# Substitutions in a nanobody against a bacterial nucleotidyltransferase domain

The target is a bacterial nucleotidyltransferase domain-containing protein.

Target sequence: MAVSIAHYPVEELKKVISGIISKRLDIKRYRLFFFGSRGAAQGSYRSDIDIGIEGDNGIPYEVMYEIREDLENLPILYKLEIVDFKKVSPDFKKVALQNIEDIS

Starting nanobody, numbered sequentially rather than by an antibody scheme: QVQLVESGGGVVQAGGSLRLSCAASGSISDVNFLAWYRQAPGNVRRLVAAIMIPYNYPNYEDSVRGRFTISRDNAENTVSLQMNSLKPEDTAIYYCNVYKFNFENGDIYTSWGQGTQVTVSS

Predicted structure:
Amino acid sequence: MAVSIAHYPVEELKKVISGIISKRLDIKRYRLFFFGSRGAAQGSYRSDIDIGIEGDNGIPYEVMYEIREDLENLPILYKLEIVDFKKVSPDFKKVALQNIEDIS
Amino acid sequence: QVQLVESGGGVVQAGGSLRLSCAASGSISDVNFLAWYRQAPGNVRRLVAAIMIPYNYPNYEDSVRGRFTISRDNAENTVSLQMNSLKPEDTAIYYCNVYKFNFENGDIYTSWGQGTQVTVSS
């Protein structure tokens, strides 16, 4: 496992995240994954969880806004950040993809 | 739709304890999350503790870890928050919350109680 999410049952979190995103998108057309470094718990559980999503085309801003709102309303202690990998720089993508775990 | 009613709030001295209870009008066994939030005056409502269903693994905000315990009782359709070693900073309105995502149609259901005041005096 390349990404660690302390204090949560990861497979259940993947199901809920996938469910929220699939309300707005046909997720069969996208790769969903956790990326970036998850700090080990140190007495703080308020770290960002970075979600990458990538399809053939960039996601319209209004759709991403709705997804972000739905993710923000989850009763979880981590802040969920979602990033459209069709809209990031090549340098960002190169670094981010070094440590990923598939959601879907 | 599940209705939620909180109880157990009140005024307590620092170092004291309170137990909040949240009664649900229907089954809470098939939701995704059960949670307690709190809202101090002039602040946004913030998550304090949550249980992800069905595994009942509790998670706590840093400032309450080790002092607060969230639990549920499926037979009684209740969720509780045991609050020990209370501090003035714990003063807030505490809200019970249920969150359900319907995987069949994509609907998100949230339900909130009316809130119960907790006041911790120094």

Every structure and outcome here is a computed prediction, and none has been measured.

## Step 1: p.Gly106Leu

Q: The binder's Gly106, in CDR3, hydrogen-bonds through its backbone to target Lys23. What does leucine do here?

A: The substitution is expected to enhance affinity, and this design becomes the parent for the next step. Leu106 keeps the hydrogen bond and rests against target Ser22 and Lys23, probably adding packing that glycine, with no side chain, cannot offer.

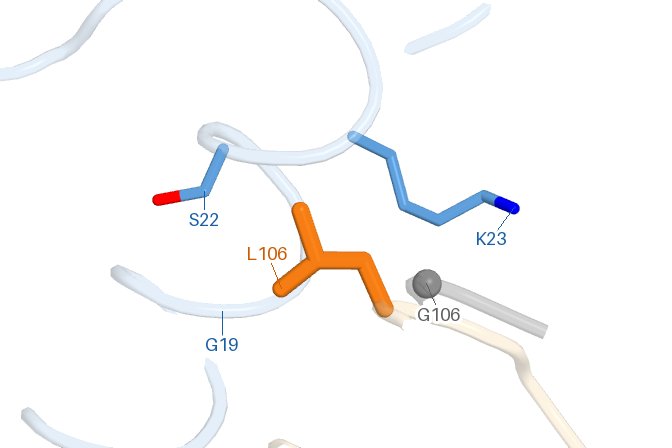
p.Gly106Leu near target Ser22 and Lys23, with the old residue gray, the new one orange and target residues blue. Here and below, any dashes link polar atoms that lie close in one sampled model; some don't hold up in repeat predictions, and the text doesn't count them.

## Step 2: p.Phe101Tyr

Q: Phe101 in CDR3 lies against the target's helical Gly19, Ile20 and Lys23. What follows when tyrosine adds a hydroxyl?

A: The variant underperforms in silico, so the parent stays. Tyr101 touches target Gly19 and hydrogen-bonds to its backbone but leaves Ile20 and Lys23, while binder Leu106 loses its contacts. The new bond seems not to repay the lost packing.

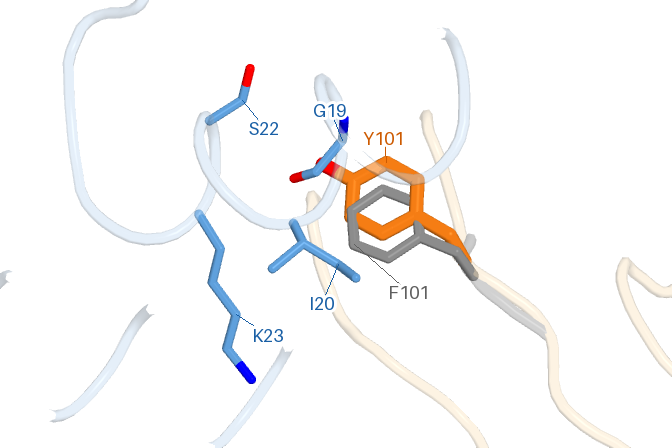
p.Phe101Tyr beside target Gly19, Ile20, Ser22 and Lys23.

## Step 3: p.Pro54Lys/p.Asn59Phe

Q: In CDR2, Pro54 grazes target Glu12, while Asn59 touches target His7 and Tyr8 and hydrogen-bonds to the His7 backbone. How do lysine and phenylalanine fare in their places?

A: By the model, binding is less likely, and both are dropped. Phe59 trades the hydrogen bond for packing against target Tyr8, Pro75, Ile76 and Leu77, and Lys54 lands near target Lys15. Charge repulsion or the lost bond may outweigh new hydrogen bonds elsewhere.

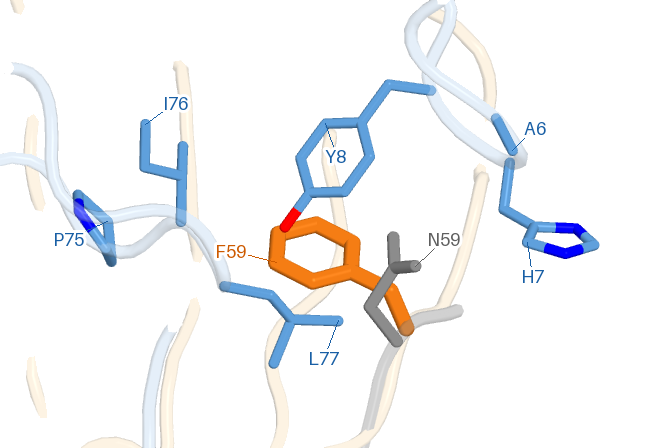
p.Asn59Phe among target His7, Tyr8, Pro75, Ile76 and Leu77.

## Step 4: p.Asn32Ser/p.Phe33Ile

Q: In CDR1, Asn32 meets target Val16, and Phe33 covers the target loop at Leu74, Pro75 and Ile76. What if they become serine and isoleucine?

A: The pair is expected to reduce affinity and is not kept. Ser32 has no lasting contact, and Ile33 holds target Leu74 and Pro75 but misses Ile76. CDR2 gains some packing, yet either smaller side chain may leave a costly gap.

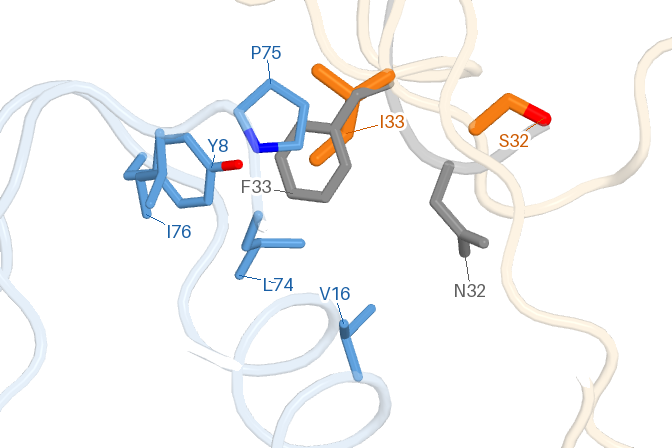
p.Asn32Ser/p.Phe33Ile with target Val16, Leu74, Pro75 and Ile76.

## Step 5: p.Met52Val/p.Phe101Ala

Q: Met52 in CDR2 touches target Pro9, Glu12 and Leu13, and binder Phe101 touches target Gly19, Ile20 and Lys23. What comes of valine and alanine here?

A: This design underperforms in silico and is set aside. Val52 swaps target Leu13 for Tyr8, Ala101 makes no stable contact, and binder Leu106 loses its hydrogen bond. Removing the ring is a plausible cause, though valine may contribute.

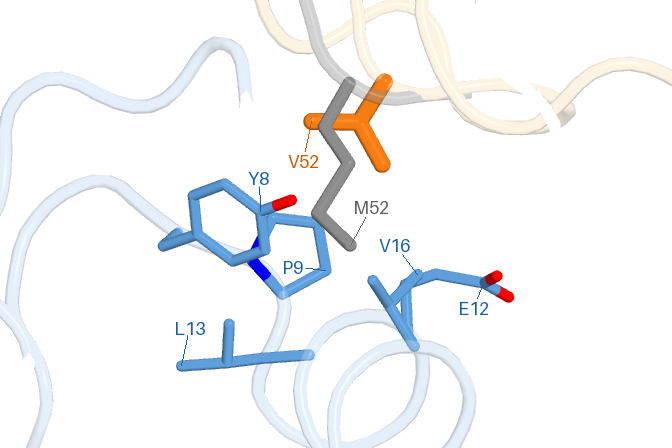
p.Met52Val near target Tyr8, Pro9, Glu12 and Leu13.

## Step 6: p.Tyr57Gly

Q: Tyr57 in CDR2 leans on target His7. What happens when glycine removes the side chain?

A: Predicted affinity is about unchanged, and the parent stands. Gly57 has no persistent contact with the target, which suggests that tyrosine contributes little in this parent.

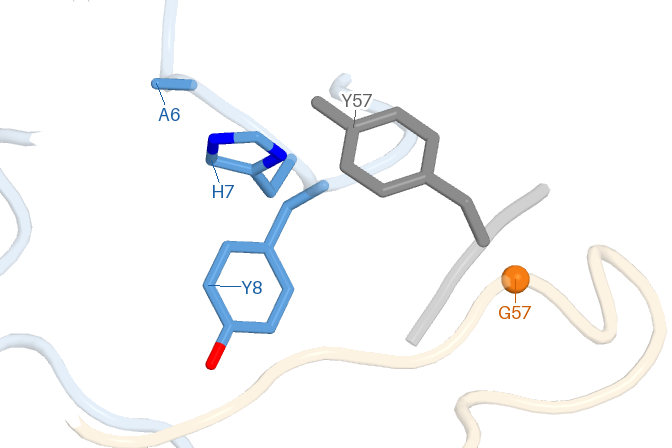
p.Tyr57Gly beside target Ala6, His7 and Tyr8.

## Step 7: p.Tyr57Phe

Q: What if the binder's Tyr57, still against target His7, loses only its hydroxyl?

A: Phenylalanine outperforms in silico and joins Leu106 in the parent. Its ring spans target His7, Tyr8 and Pro9. Binder Met52 also reaches target Tyr8, and binder Asp107 forms a salt bridge with target Lys23. Broader packing may explain the gain, although the distant salt bridge could share in it.

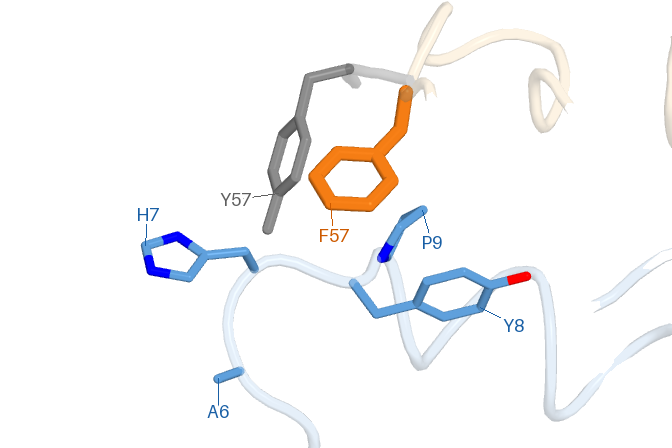
p.Tyr57Phe with target His7, Tyr8 and Pro9.

## Step 8: p.Ile53Val/p.Phe57His

Q: In CDR2, Ile53 only brushes target Glu12, while Phe57 spans target His7 to Pro9. How do valine and histidine compare?

A: The model makes this variant less likely to bind, so neither is retained. Val53 has no firm contact, and His57 touches only target His7. Binder Asn59 gains a hydrogen bond, but Met52 loses target Tyr8. A smaller, more polar ring may cover this loop poorly, though its effect is not isolated.

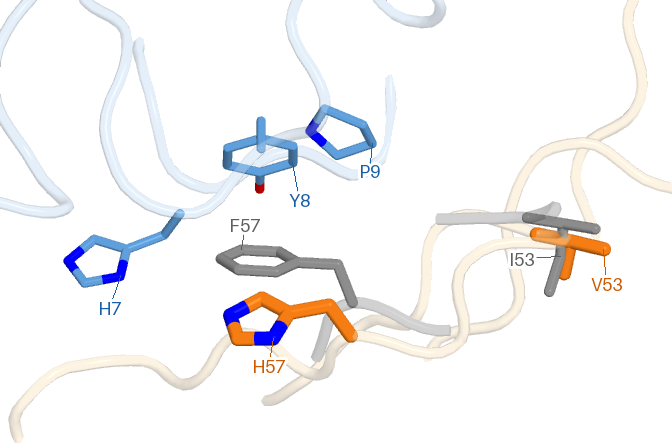
p.Ile53Val/p.Phe57His near target His7, Tyr8 and Pro9.

## Step 9: p.Phe33Ile

Q: In the current parent, Phe33 of CDR1 contacts target Pro75 and Ile76. What does isoleucine do on its own?

A: It is expected to reduce affinity, and Phe33 stays. Ile33 reaches only target Pro75. As in step 4, contact with Ile76 disappears, suggesting that a short branched chain cannot cover the loop as a broad ring does.

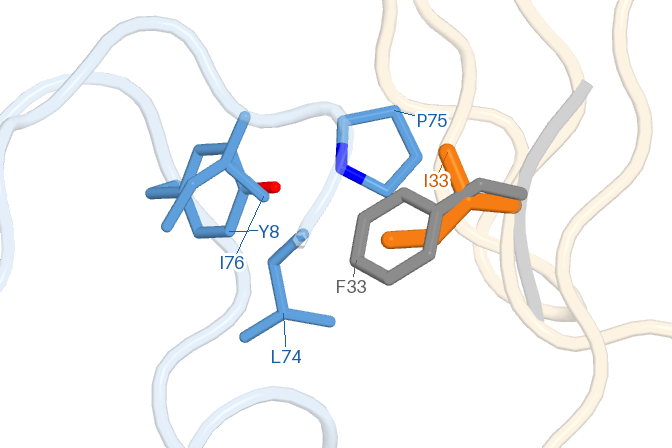
p.Phe33Ile beside target Leu74, Pro75 and Ile76.

## Step 10: p.Phe101Asn

Q: Binder Phe101 sits on target Gly19, Ile20 and Lys23. How does the polar amide of asparagine fare there?

A: Binding becomes less likely by the model, leaving the parent unchanged. Asn101 touches only target Gly19, and binder Asp107 loses its salt bridge. Glycine leaves an open patch on a helix, which a flat nonpolar ring probably covers better.

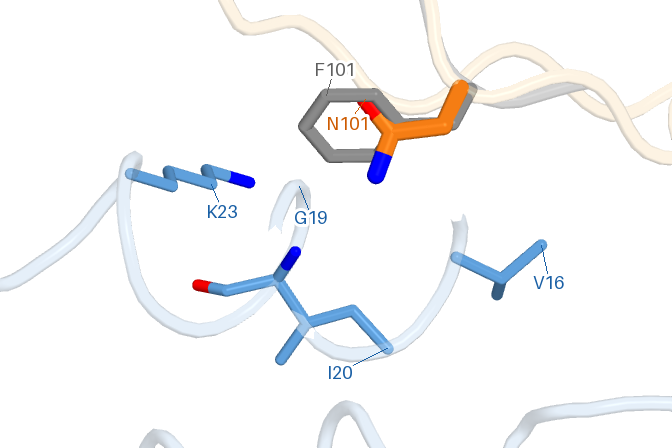
p.Phe101Asn with target Val16, Gly19, Ile20 and Lys23.

## Step 11: p.Phe57Leu/p.Phe101Tyr

Q: Binder Phe57 covers target His7 to Pro9, and Phe101 meets target Gly19, Ile20 and Lys23. What if they become leucine and tyrosine?

A: The design underperforms in silico by a wide margin and is discarded. Leu57 loses target His7, and Tyr101 again hydrogen-bonds to target Gly19 while leaving Ile20 and Lys23. Binder Asn32, Tyr37 and Met52 also shed packing. Tyrosine is unfavorable alone in step 2, and leucine may add to that cost.

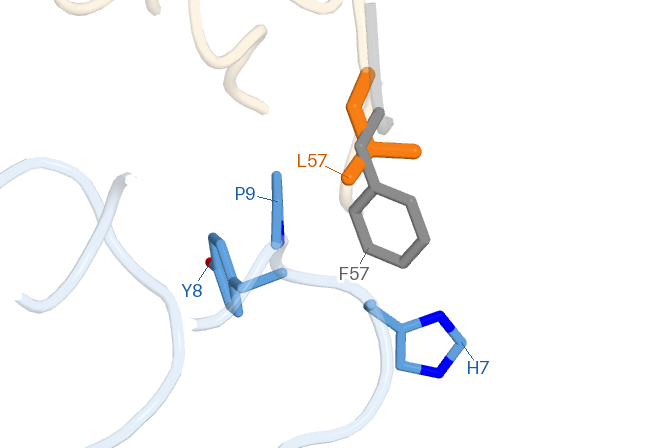
p.Phe57Leu near target His7, Tyr8 and Pro9.

## Step 12: p.Phe33Tyr/p.Phe101Leu

Q: Binder Phe33 rests on target Pro75 and Ile76, and Phe101 on target Gly19, Ile20 and Lys23. What do tyrosine and leucine bring?

A: Together they are expected to reduce affinity, so the parent holds. Tyr33 hydrogen-bonds to target Tyr8 and shifts to Leu74 and Pro75, while Leu101 settles on target Val16 and Gly19. Lost packing at target Ile76, or at Ile20 and Lys23, could be responsible.

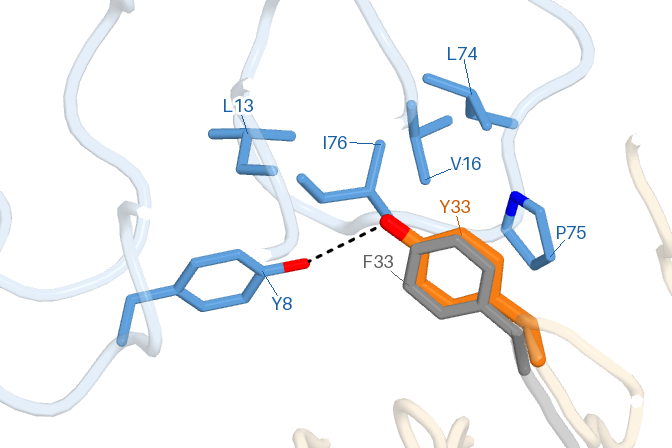
p.Phe33Tyr among target Tyr8, Leu74, Pro75 and Ile76.

## Step 13: p.Tyr99Met

Q: Tyr99 in CDR3 presses against target Leu74 and Pro75. What is the effect of a flexible methionine?

A: By the model, the variant is far less likely to bind, and it is dropped. Met99 touches the same residues, so its own contacts do not explain the fall. Elsewhere, binder Asn32 leaves target Val16 and binder Asp107 loses its salt bridge. Perhaps a rigid ring helps position the neighboring loops.

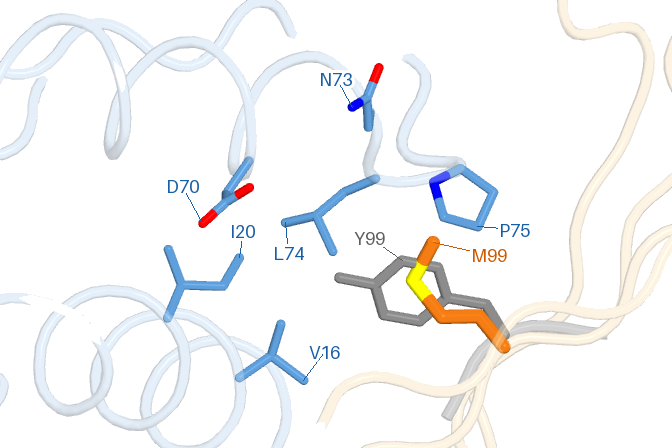
p.Tyr99Met with target Val16, Ile20, Leu74 and Pro75.

## Step 14: p.Pro54Ala/p.Tyr99Trp

Q: Binder Pro54 now rests on target Glu12, and Tyr99 on target Leu74 and Pro75. How do alanine and tryptophan compare?

A: The pair is expected to enhance affinity, and both enter the parent. Ala54 stays on target Glu12, while Trp99 keeps the loop contacts and adds target Val16 and Ile20. Binder Asn32 gains a hydrogen bond to target Glu12, though binder Met52, Phe101 and Leu106 lose some packing. The larger ring may help by bridging helix and loop, but alanine's share cannot be separated.

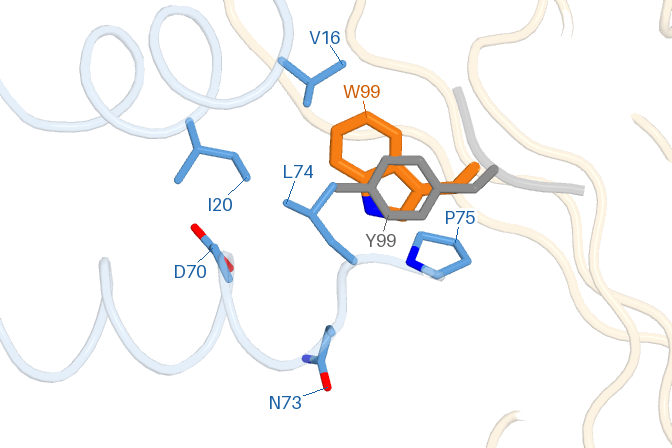
p.Tyr99Trp among target Val16, Ile20, Leu74 and Pro75.

## Step 15: p.Phe57Tyr

Q: Binder Phe57 still spans target His7, Tyr8 and Pro9. What happens if the hydroxyl returns in this parent?

A: The two perform about equally in silico, and Phe57 remains. Tyr57 now keeps the same packing and hydrogen-bonds to the backbone of target His7. Read with step 7, this suggests that the ring's seating matters more than the hydroxyl.

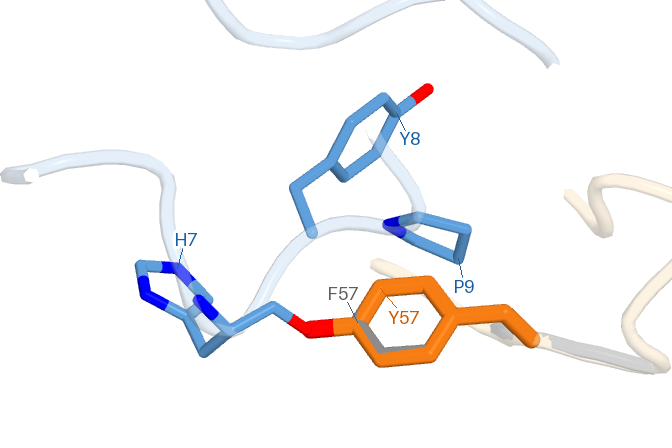
p.Phe57Tyr beside target His7, Tyr8 and Pro9.

## Step 16: p.Ala35Leu/p.Phe57Met

Q: Ala35 in CDR1 just reaches target Pro75, and binder Phe57 lies along target His7 to Pro9. What results from leucine and methionine?

A: They are expected to reduce affinity sharply, and neither is kept. Leu35 presses on target Pro75, and Met57 misses target Tyr8. Despite gains elsewhere, binder Asn32 and Phe33 lose target Val16, and binder Ala50 loses target Pro75. Crowding at position 35, loss of the ring at 57, or both may unsettle the fit.

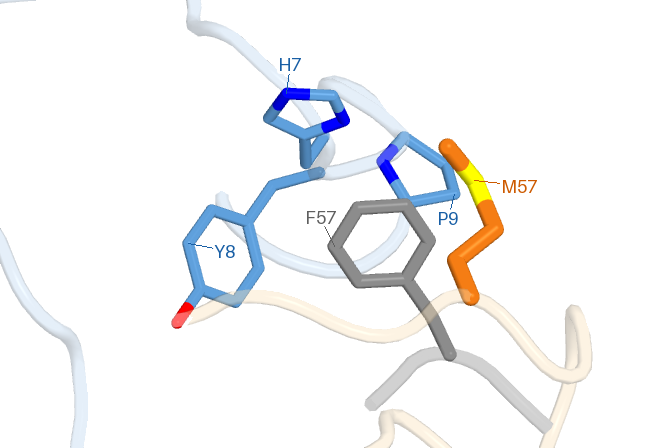
p.Phe57Met near target His7, Tyr8 and Pro9.

## The design with p.Pro54Ala/p.Tyr57Phe/p.Tyr99Trp/p.Gly106Leu

The best design comes from step 14. It far outperforms the starting nanobody in silico, and its interface is predicted with confidence.

Final sequence: QVQLVESGGGVVQAGGSLRLSCAASGSISDVNFLAWYRQAPGNVRRLVAAIMIAYNFPNYEDSVRGRFTISRDNAENTVSLQMNSLKPEDTAIYYCNVWKFNFENLDIYTSWGQGTQVTVSS

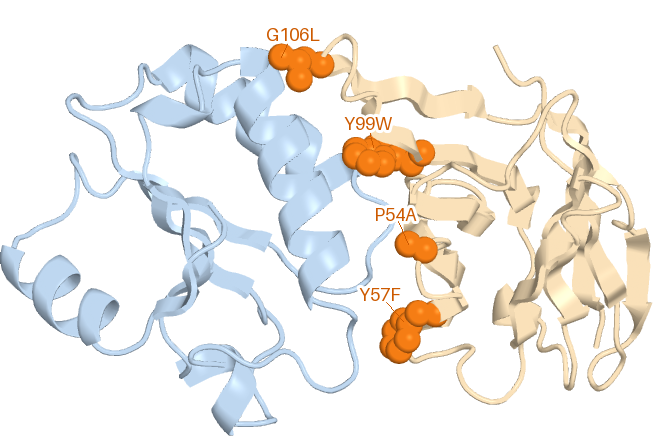
The final complex, with the target pale blue, the binder pale orange and the side chains that differ from the start as orange spheres.

## What the target wants from a binder

The predictions favor aromatic rings on the target's helix and adjacent loops. On the binder, that means Phe33 against target Pro75 and Ile76, Phe101 over target Gly19, and a large ring at 99, where tryptophan, tested only alongside Ala54, links target Val16 and Ile20 to Leu74 and Pro75. Binder position 57 favors phenylalanine along target His7 to Pro9, or tyrosine when it sits equally well, and 106 favors leucine over glycine. Modelled polar contacts join binder Asn32 to target Glu12 and binder Asp107 to target Lys23.

The predictions disfavor isoleucine at binder position 33, methionine at 99, and tyrosine or asparagine at 101. Lysine at 54, leucine at 35, and histidine, leucine or methionine at 57 are suspect, though each is seen only with another substitution. On this surface, the model tends to favor keeping broad ring packing over trading it for a new hydrogen bond.